Mutating an antibody Fv against a DUF4258 domain-containing protein

Target, a DUF4258 domain-containing protein from Syntrophomonadaceae (possibly one domain of it): MDILQVIRKLAADGEYEVTSHCLTEMDKDSISLDQIENTILYGNISKRNPKQERYTFKWKTIMCCIEMVRDGNVFYMTVITAGRERR

Starting antibody Fv: VH: QVQLVQSGAEVKKPGASVKVSCKASGYDINDDAINWVRQATGQGLEWMGGMYPADGETGYAQKFQGRVTMTTNTAISTAYMELSSLRSEDTAVYYCVRAIFRLTRRGSYWMLDPWGQGTLVTVSS VL: QSVLTQPPSASGTPGQRVTISCSGSSSNFGGLIISWYQQLPGTAPKLLIYSNKRRASGVPDRFSGSKSGTSASLAIGGLQSEDEADYYCAAADSSNPLGVVFGGGTRLTVL

Modelled complex:
Amino acid sequence: MDILQVIRKLAADGEYEVTSHCLTEMDKDSISLDQIENTILYGNISKRNPKQERYTFKWKTIMCCIEMVRDGNVFYMTVITAGRERR
Amino acid sequence: QVQLVQSGAEVKKPGASVKVSCKASGYDINDDAINWVRQATGQGLEWMGGMYPADGETGYAQKFQGRVTMTTNTAISTAYMELSSLRSEDTAVYYCVRAIFRLTRRGSYWMLDPWGQGTLVTVSS
Amino acid sequence: QSVLTQPPSASGTPGQRVTISCSGSSSNFGGLIISWYQQLPGTAPKLLIYSNKRRASGVPDRFSGSKSGTSASLAIGGLQSEDEADYYCAAADSSNPLGVVFGGGTRLTVL
Repeated sequence: MDILQVIRKLAADGEYEVTSHCLTEMDKDSISLDQIENTILYGNISKRNPKQERYTFKWKTIMCCIEMVRDGNVFYMTVITAGRERR
Repeated sequence: QVQLVQSGAEVKKPGASVKVSCKASGYDINDDAINWVRQATGQGLEWMGGMYPADGETGYAQKFQGRVTMTTNTAISTAYMELSSLRSEDTAVYYCVRAIFRLTRRGSYWMLDPWGQGTLVTVSS
Repeated sequence: QSVLTQPPSASGTPGQRVTISCSGSSSNFGGLIISWYQQLPGTAPKLLIYSNKRRASGVPDRFSGSKSGTSASLAIGGLQSEDEADYYCAAADSSNPLGVVFGGGTRLTVL
């Protein structure tokens, strides 16, 4: 299973964490957890940083960046930033 | 291993300033907040403030407003706390600590982990 | 201003179970998340319990936490001499941890 399939499965299953920084950003831009999930599920990758295991998704006006951590065969996903792209 | 290593002990005179450093290793300091907590001899833990290195947002305890500044240099993974206009009652061990907050679909969690080893700041005339 | 109240001391003998309370007012930290820290003499605090009841990695299962209303408890079963330390509860707002308060601490003596 490629990494994008893993990321999208974790998002669909609600198996992820959101940082306090990301929550602050989501509050400022009125972004819900459902919208984060939709951005990962239906959005396109606009940026990849494989060395840091970070992936940025965009869908409509919403962007979010996730970070993947691997421990053996288990993946952990954290949403580290989110926002609305207006410019 | 995630570690926070602090600068060494300092002796200051009243009215001076002190700047304590906290070097992080084992994680990206932009991921979580850094908090500063002090403890006078024989006393309890006192939260001074915290900072999110990713965007520079700070929150200071009211007692320290106007005297404390928390900053980072992310290029060297180091956080700083500067306390000015020092008084004898500022004599304490100063700790940095990573503050982790996560929201999940099942709830949220929060912890202070790990702690730096502490920096003794002595203010005497 | 601290609004988390802990007894200043607690004691027990080896093998006993000891409970340390942490009480707050409902108006201080709405949506509070409680964590517990152990401070051995001359050392930095160490995380024991987070999210009210979750043990940190490497913490023995004889340490447990609970929370009800605005009160929380740390329980230490099978008390050992190395458990002699200061114990602190701490609370944060569930939405923003930049507002942290500590309890006054409890000095546990193992007799």

The site centres on an acidic target loop, Gly14 to Thr19, flanked by helices bearing Ser20, Leu23, Leu33, Asp34 and Glu37. The antibody meets it mainly through CDR-H3. Antibody residues are marked VH or VL, and unmarked residues belong to the target. Numbering is sequential along each chain.

All structures and binding effects here are computed, not measured in a laboratory. Each mutant is compared with the parent sequence, meaning the best design so far.

Mutant 1. VH Arg102 lies against Glu17 and Thr19 and forms a salt bridge with Glu17, to which VH Tyr109 hydrogen-bonds. Can I order VH Arg102→Gly with VH Tyr109→Arg without worrying about losing binding? Prediction: No, binding likely drops. No reliable pose emerges. The new arginine probably cannot replace the lost hold on Glu17, though the two mutations cannot be judged separately.

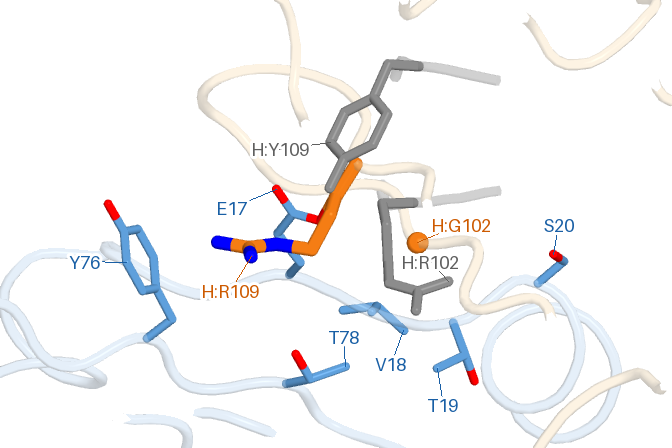
VH Arg102→Gly and VH Tyr109→Arg near Glu17 and Thr19, with old side chains gray, new ones orange and target residues blue. Dashes in these pictures mark polar contacts in a single prediction; the text follows the consensus of the predictions, so the two can differ.

Mutant 2. VH Arg106 forms a salt bridge with Glu15. Does VH Arg106→Gly weaken binding? Prediction: Yes, it is expected to. The binding arrangement becomes uncertain. Glycine removes the charge pairing and may also make CDR-H3 floppier.

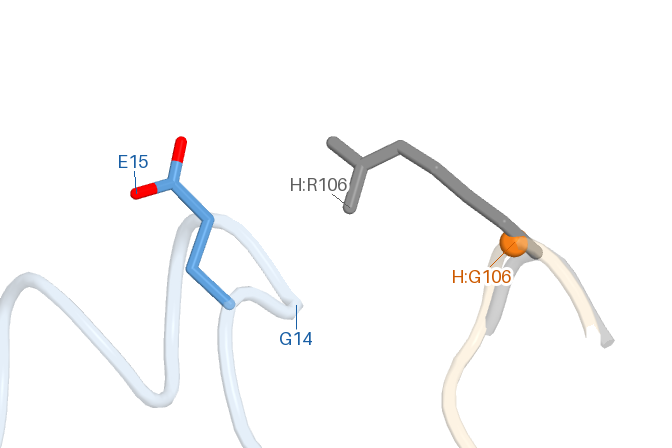
VH Arg106→Gly beside Gly14 and Glu15.

Mutant 3. VH Thr104 rests against Glu17. What does VH Thr104→His do to complex formation? Prediction: Complex formation is disfavoured. The antibody cannot be placed with confidence, perhaps because a histidine ring is too bulky so close to the target loop.

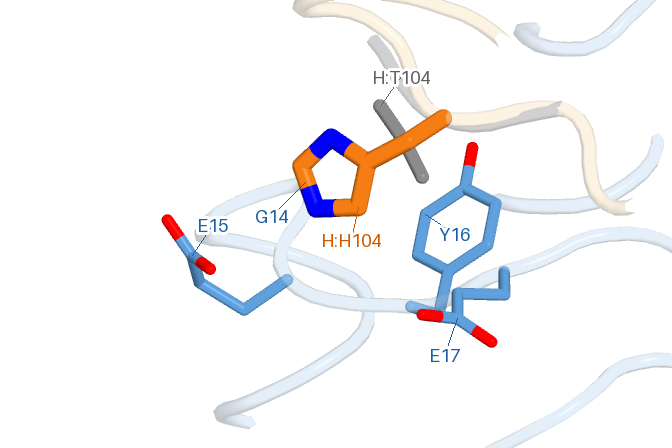
VH Thr104→His beside the loop from Gly14 to Glu17.

Mutant 4. VH Arg105 touches Gly14 and Leu33 and forms salt bridges with Asp34 and Glu37, while VL Pro97 makes no lasting contact. Where does VH Arg105→Tyr with VL Pro97→Gln land relative to the parent sequence? Prediction: Below it, without a dependable pose. Tyrosine cannot offset the acidic pair, which is the likelier cause, although the VL mutation may contribute.

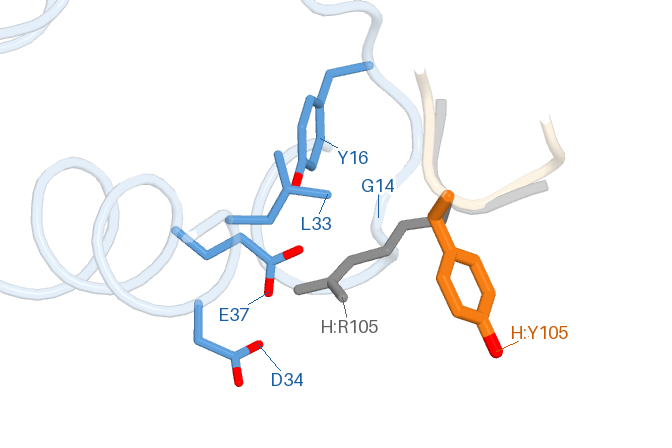
VH Arg105→Tyr, laid onto the parent's pose, near Leu33, Asp34 and Glu37.

Mutant 5. Is it safe to order VH Arg105→Asn, which alone replaces the partner of Asp34 and Glu37? Prediction: No, binding probably falls. The pose is again unresolved. Asparagine is polar but short and neutral, suggesting that this position needs reach, positive charge or both.

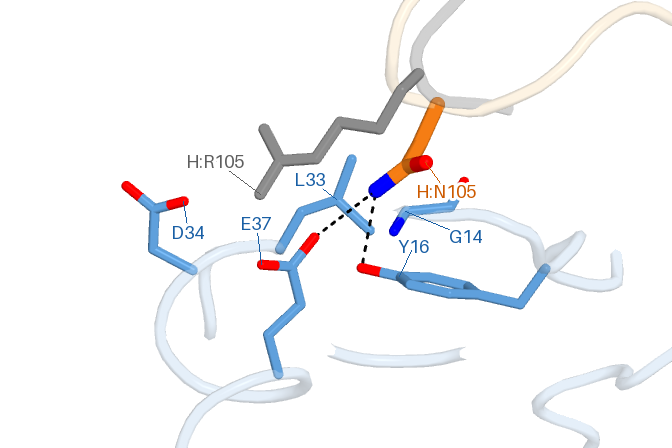
VH Arg105→Asn with Gly14, Leu33, Asp34 and Glu37.

Mutant 6. VH Asp31, in CDR-H1, sits near the like charge of Glu67, and VH Arg105 pairs with Asp34 and Glu37. Does VH Asp31→Tyr with VH Arg105→Tyr weaken binding? Prediction: Yes, modelled binding weakens, and no trustworthy pose remains. Any relief of repulsion near Glu67 apparently fails to make up for losing the arginine.

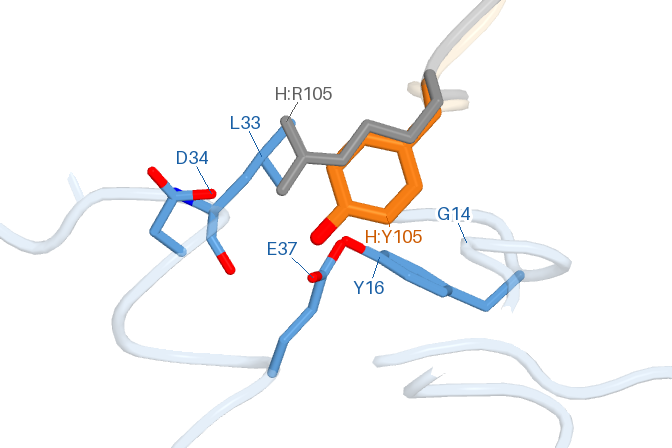
VH Arg105→Tyr, placed on the parent's pose, with Gly14, Tyr16, Asp34 and Glu37.

Mutant 7. VH Arg102 is the salt-bridge partner of Glu17. How does VH Arg102→Glu affect complex formation? Prediction: The complex is less favoured. Its geometry is uncertain, but reversing the charge would plausibly turn attraction to Glu17 into repulsion.

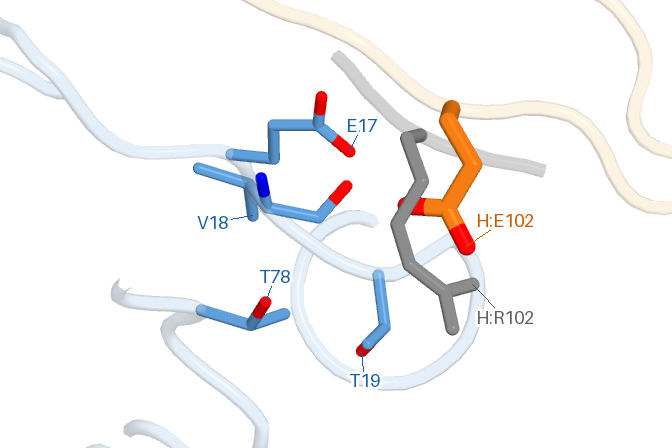
VH Arg102→Glu near Glu17, Thr19 and Thr78.

Mutant 8. VH Thr104 and VH Tyr109 both lie against Glu17, the tyrosine also hydrogen-bonding to it. Where does VH Thr104→Glu with VH Tyr109→Trp stand against the parent sequence? Prediction: Below it. No convincing pose is found. One mutation brings negative charge toward Glu17 and the other trades a hydroxyl for a larger ring, so either could be responsible.

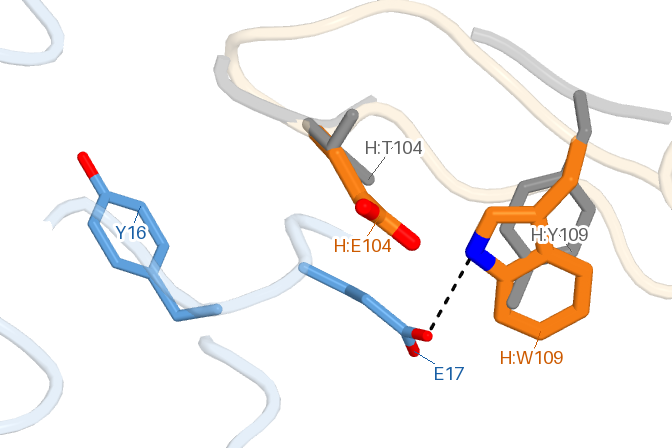
VH Thr104→Glu and VH Tyr109→Trp beside Tyr16 and Glu17.

Mutant 9. VH Phe101 lies against Ser20 and Leu23, with a backbone hydrogen bond to Ser20. Can I order VH Phe101→Met without risking binding? Prediction: Yes, binding should improve greatly. Methionine keeps the backbone bond and the Leu23 contact. In CDR-L2, VL Ser51 gains a hydrogen bond to Glu17, and VL Arg54 forms a salt bridge with Glu17 and meets Tyr76. Meanwhile VH Tyr52 leaves Ser20 and VH Ala54 leaves His21. The flexible side chain may let the Fv settle differently, bringing VL into play. This becomes the parent sequence.

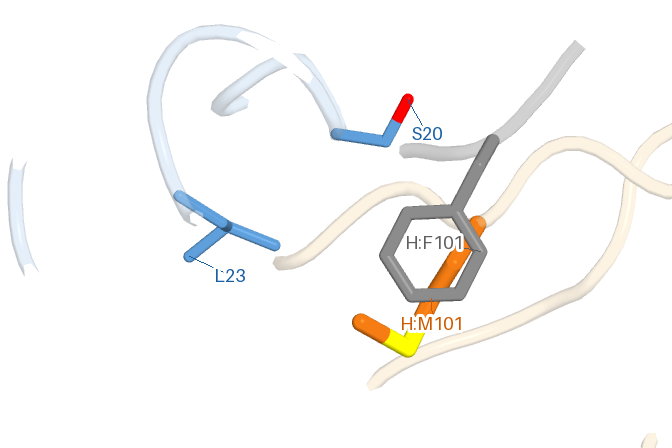
VH Phe101→Met beside Ser20 and Leu23.

Mutant 10. VL Leu98, in CDR-L3, has no persistent contact with the target. Does VL Leu98→Phe weaken binding? Prediction: No, binding looks unaffected. The phenylalanine also stays clear of the target, which probably explains its neutrality. The VH Arg102 salt bridge to Glu17, absent in the current parent, reappears without evident benefit. The mutation is not kept.

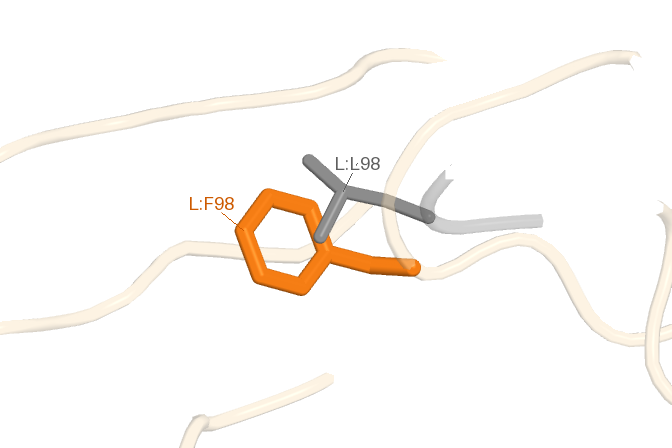
VL Leu98→Phe, with no target residue near enough to draw.

Mutant 11. VH Arg102 now rests on Glu17 and Thr19. VH Arg105 touches Gly14 and Leu33, hydrogen-bonds to Tyr16 and pairs with Asp34 and Glu37. What do VH Arg102→Gln and VH Arg105→Gln together do to complex formation? Prediction: It is strongly disfavoured, with no reliable pose. Glutamine keeps some length and can hydrogen-bond, so the missing positive charge is a likely cause.

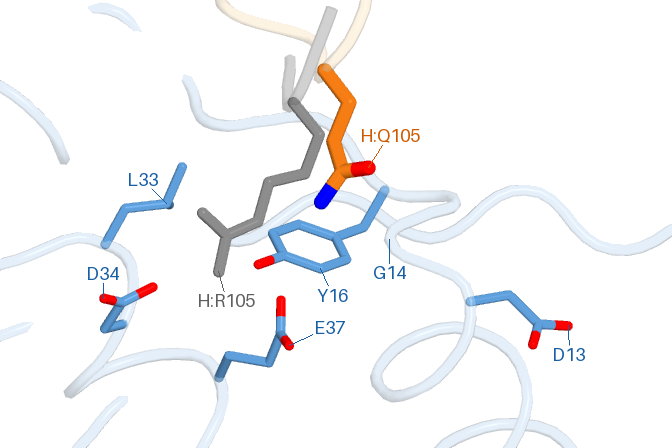
VH Arg105→Gln near Tyr16, Leu33, Asp34 and Glu37.

Mutant 12. Neither VH Ala33 in CDR-H1 nor VH Ala54 in CDR-H2 is in steady contact with the target. Where does VH Ala33→Pro with VH Ala54→Lys land relative to the parent sequence? Prediction: Above it. The lysine reaches Asp27 and forms a salt bridge, while the proline stays off the target. Glu17 regains its salt bridge with VH Arg102 and loses that with VL Arg54. The added charge pairing may help, but so may proline's stiffening of the backbone. Both mutations are carried forward.

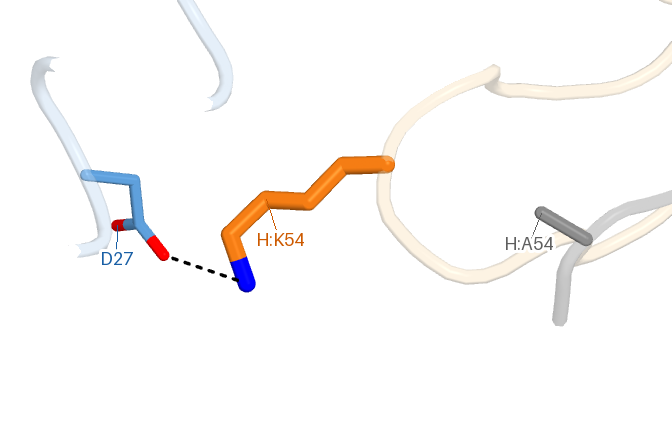
VH Ala54→Lys beside Asp27, with the old antibody laid onto the new pose.

Mutant 13. VH Arg102 touches Thr19 and pairs with Glu17. VH Leu103 nestles against Leu23 and Leu33, its backbone hydrogen-bonded to that of Val18. Can I order VH Arg102→Ser with VH Leu103→Ser and keep binding? Prediction: No, binding likely drops sharply. VH Ser102 hydrogen-bonds to Glu17, and VH Ser103 retains Val18 and Leu23 but loses Leu33. VL Arg54 returns to Glu17. Even so, the small serines probably supply too little charge and hydrophobic surface.

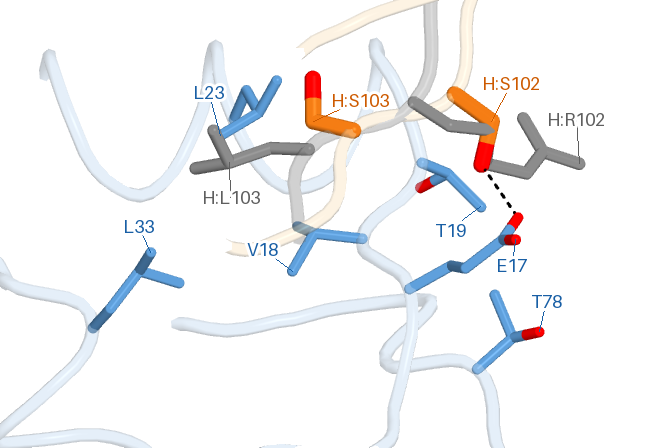
VH Arg102→Ser and VH Leu103→Ser near Glu17, Val18, Leu23 and Leu33.

Mutant 14. VH Met101 now only grazes Val18, Thr19, Ser20 and Leu23, and VH Met111 has no lasting target contact. Does VH Met101→Tyr with VH Met111→Ile weaken binding? Prediction: No, it is expected to strengthen it. Tyrosine settles against Ser20 and Leu23, while isoleucine stays off the target. VH Arg102 loses Thr19 and VH Leu103 loses Leu33. A ring may fill this spot better in the present pose, though isoleucine could help indirectly by shaping CDR-H3. Both mutations enter the parent sequence.

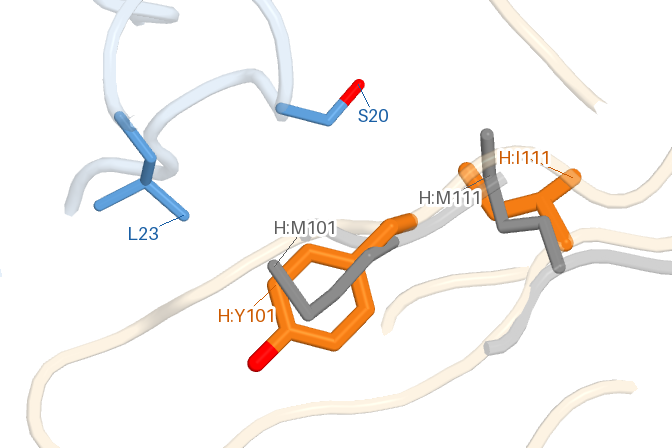
VH Met101→Tyr and VH Met111→Ile, with Ser20 and Leu23.

Mutant 15. VH Asp31 brushes Ser20, and VL Arg55 forms a salt bridge with Asp71. How do VH Asp31→Asn and VL Arg55→Phe affect complex formation? Prediction: It is disfavoured. Asparagine brushes Ser20 as before, whereas phenylalanine lies against Asp71 with no charge to offer. The lost salt bridge is the more plausible cause, though neither mutation is tested alone.

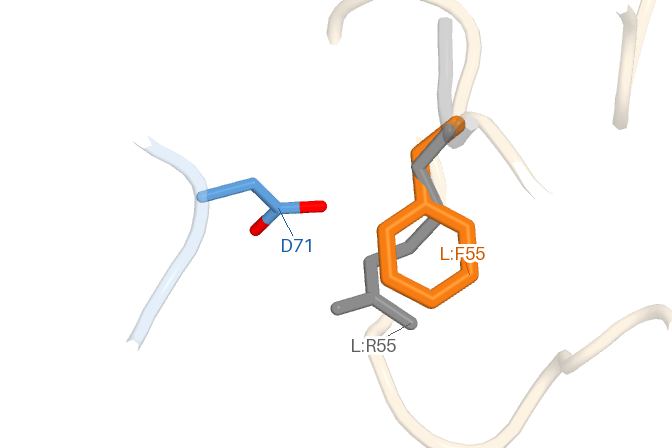
VL Arg55→Phe beside Asp71.

Mutant 16. VH Arg102 and VH Thr104 both press against Glu17, the arginine through a salt bridge. Where does VH Arg102→Lys with VH Thr104→Asp fall relative to the parent sequence? Prediction: Far below it, and the pose becomes uncertain. Aspartate may repel Glu17, and lysine, though positive, lacks arginine's broad hydrogen-bonding head. Their shares of the loss are unknown.

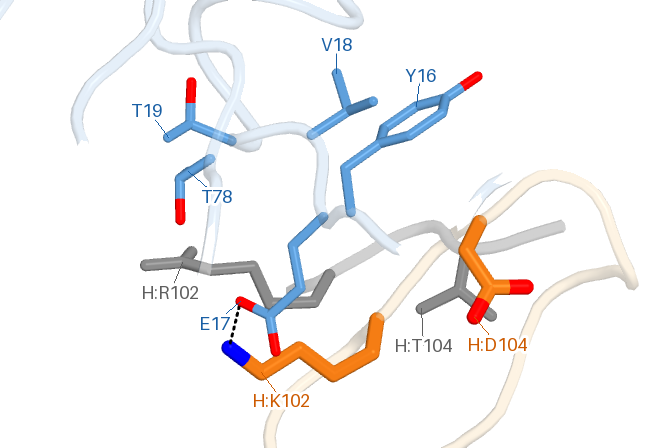
VH Arg102→Lys and VH Thr104→Asp near Tyr16, Glu17 and Thr19.

Mutant 17. VH Lys54 lies against Asp27 in a salt bridge. Can I order VH Lys54→Arg without worrying about binding? Prediction: Yes, binding should hold steady. Arginine only skims Leu23, Thr24 and Asp27, so the specific salt bridge seems dispensable, and a nearby positive charge may be enough. The parent sequence keeps lysine.

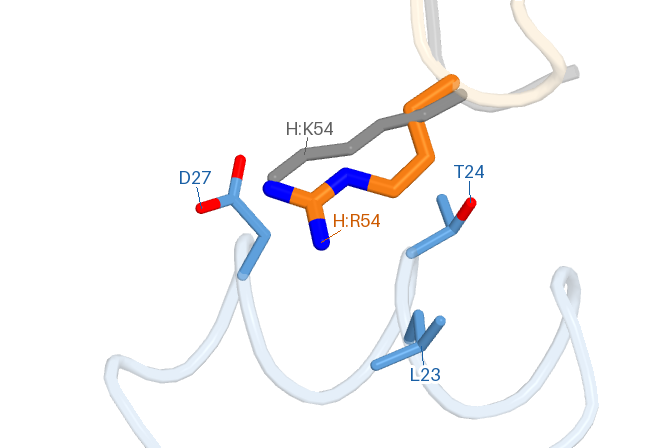
VH Lys54→Arg near Leu23, Thr24 and Asp27.

Mutant 18. VH Tyr101 sits against Ser20 and Leu23. Does VH Tyr101→Phe weaken binding? Prediction: No, binding looks about the same. Phenylalanine makes the same contacts, so the hydroxyl appears to add little. The starting residue thus does well in this background, and the contacts do not fully explain why replacing it earlier helped so much. Tyrosine stays.

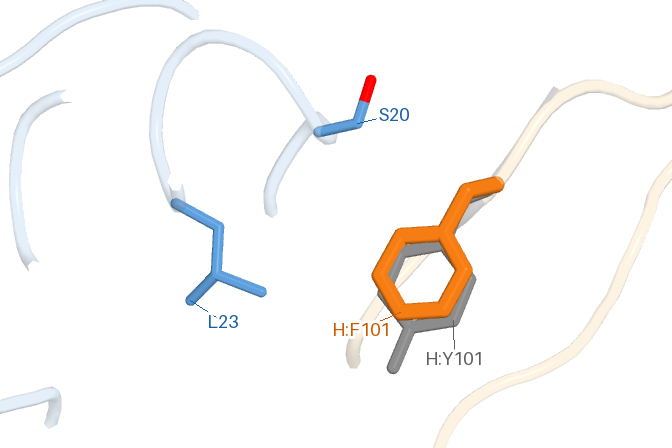
VH Tyr101→Phe beside Ser20 and Leu23.

The best design overall is mutant 14, which differs from the start by VH Ala33→Pro, VH Ala54→Lys, VH Phe101→Tyr and VH Met111→Ile. It is predicted to bind far better than the starting Fv, with a confidently modelled interface.

Final sequence: VH: QVQLVQSGAEVKKPGASVKVSCKASGYDINDDPINWVRQATGQGLEWMGGMYPKDGETGYAQKFQGRVTMTTNTAISTAYMELSSLRSEDTAVYYCVRAIYRLTRRGSYWILDPWGQGTLVTVSS VL: QSVLTQPPSASGTPGQRVTISCSGSSSNFGGLIISWYQQLPGTAPKLLIYSNKRRASGVPDRFSGSKSGTSASLAIGGLQSEDEADYYCAAADSSNPLGVVFGGGTRLTVL

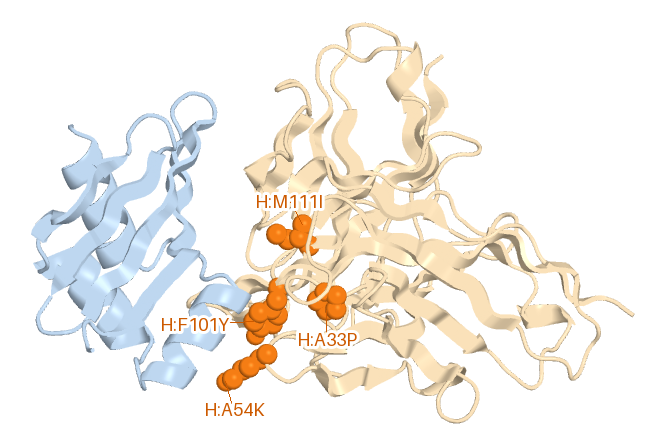
The final complex, with the target pale blue, the antibody pale orange and side chains that differ from the start as orange spheres.

What does this target want from a binder? The predictions favour a positively charged CDR-H3, with VH Arg102 at Glu17, VH Arg105 at Asp34 and Glu37, and VH Arg106 at Glu15. Replacing any one of these alone lowers predicted binding. Around Glu17 they favour compact, neutral VH Thr104 and hydrogen-bonding VH Tyr109, joined by VL Ser51, although the tyrosine is only ever mutated alongside another residue.

Leu23 appears to want hydrophobic cover. VH Leu103 provides it while bonding to the Val18 backbone, and so does VH position 101, where tyrosine and phenylalanine serve equally in the final background and methionine suits the starting one. At the edges, the predictions favour lysine or arginine at VH position 54 near Asp27, and VL Arg55 at Asp71, on evidence that comes partly from paired mutations. VL Arg54 adds contact with Val69 and Tyr76.

The predictions argue against neutralising or reversing the CDR-H3 arginines, putting acidic or bulky side chains at VH position 104, and shrinking VH Arg102 and VH Leu103 together.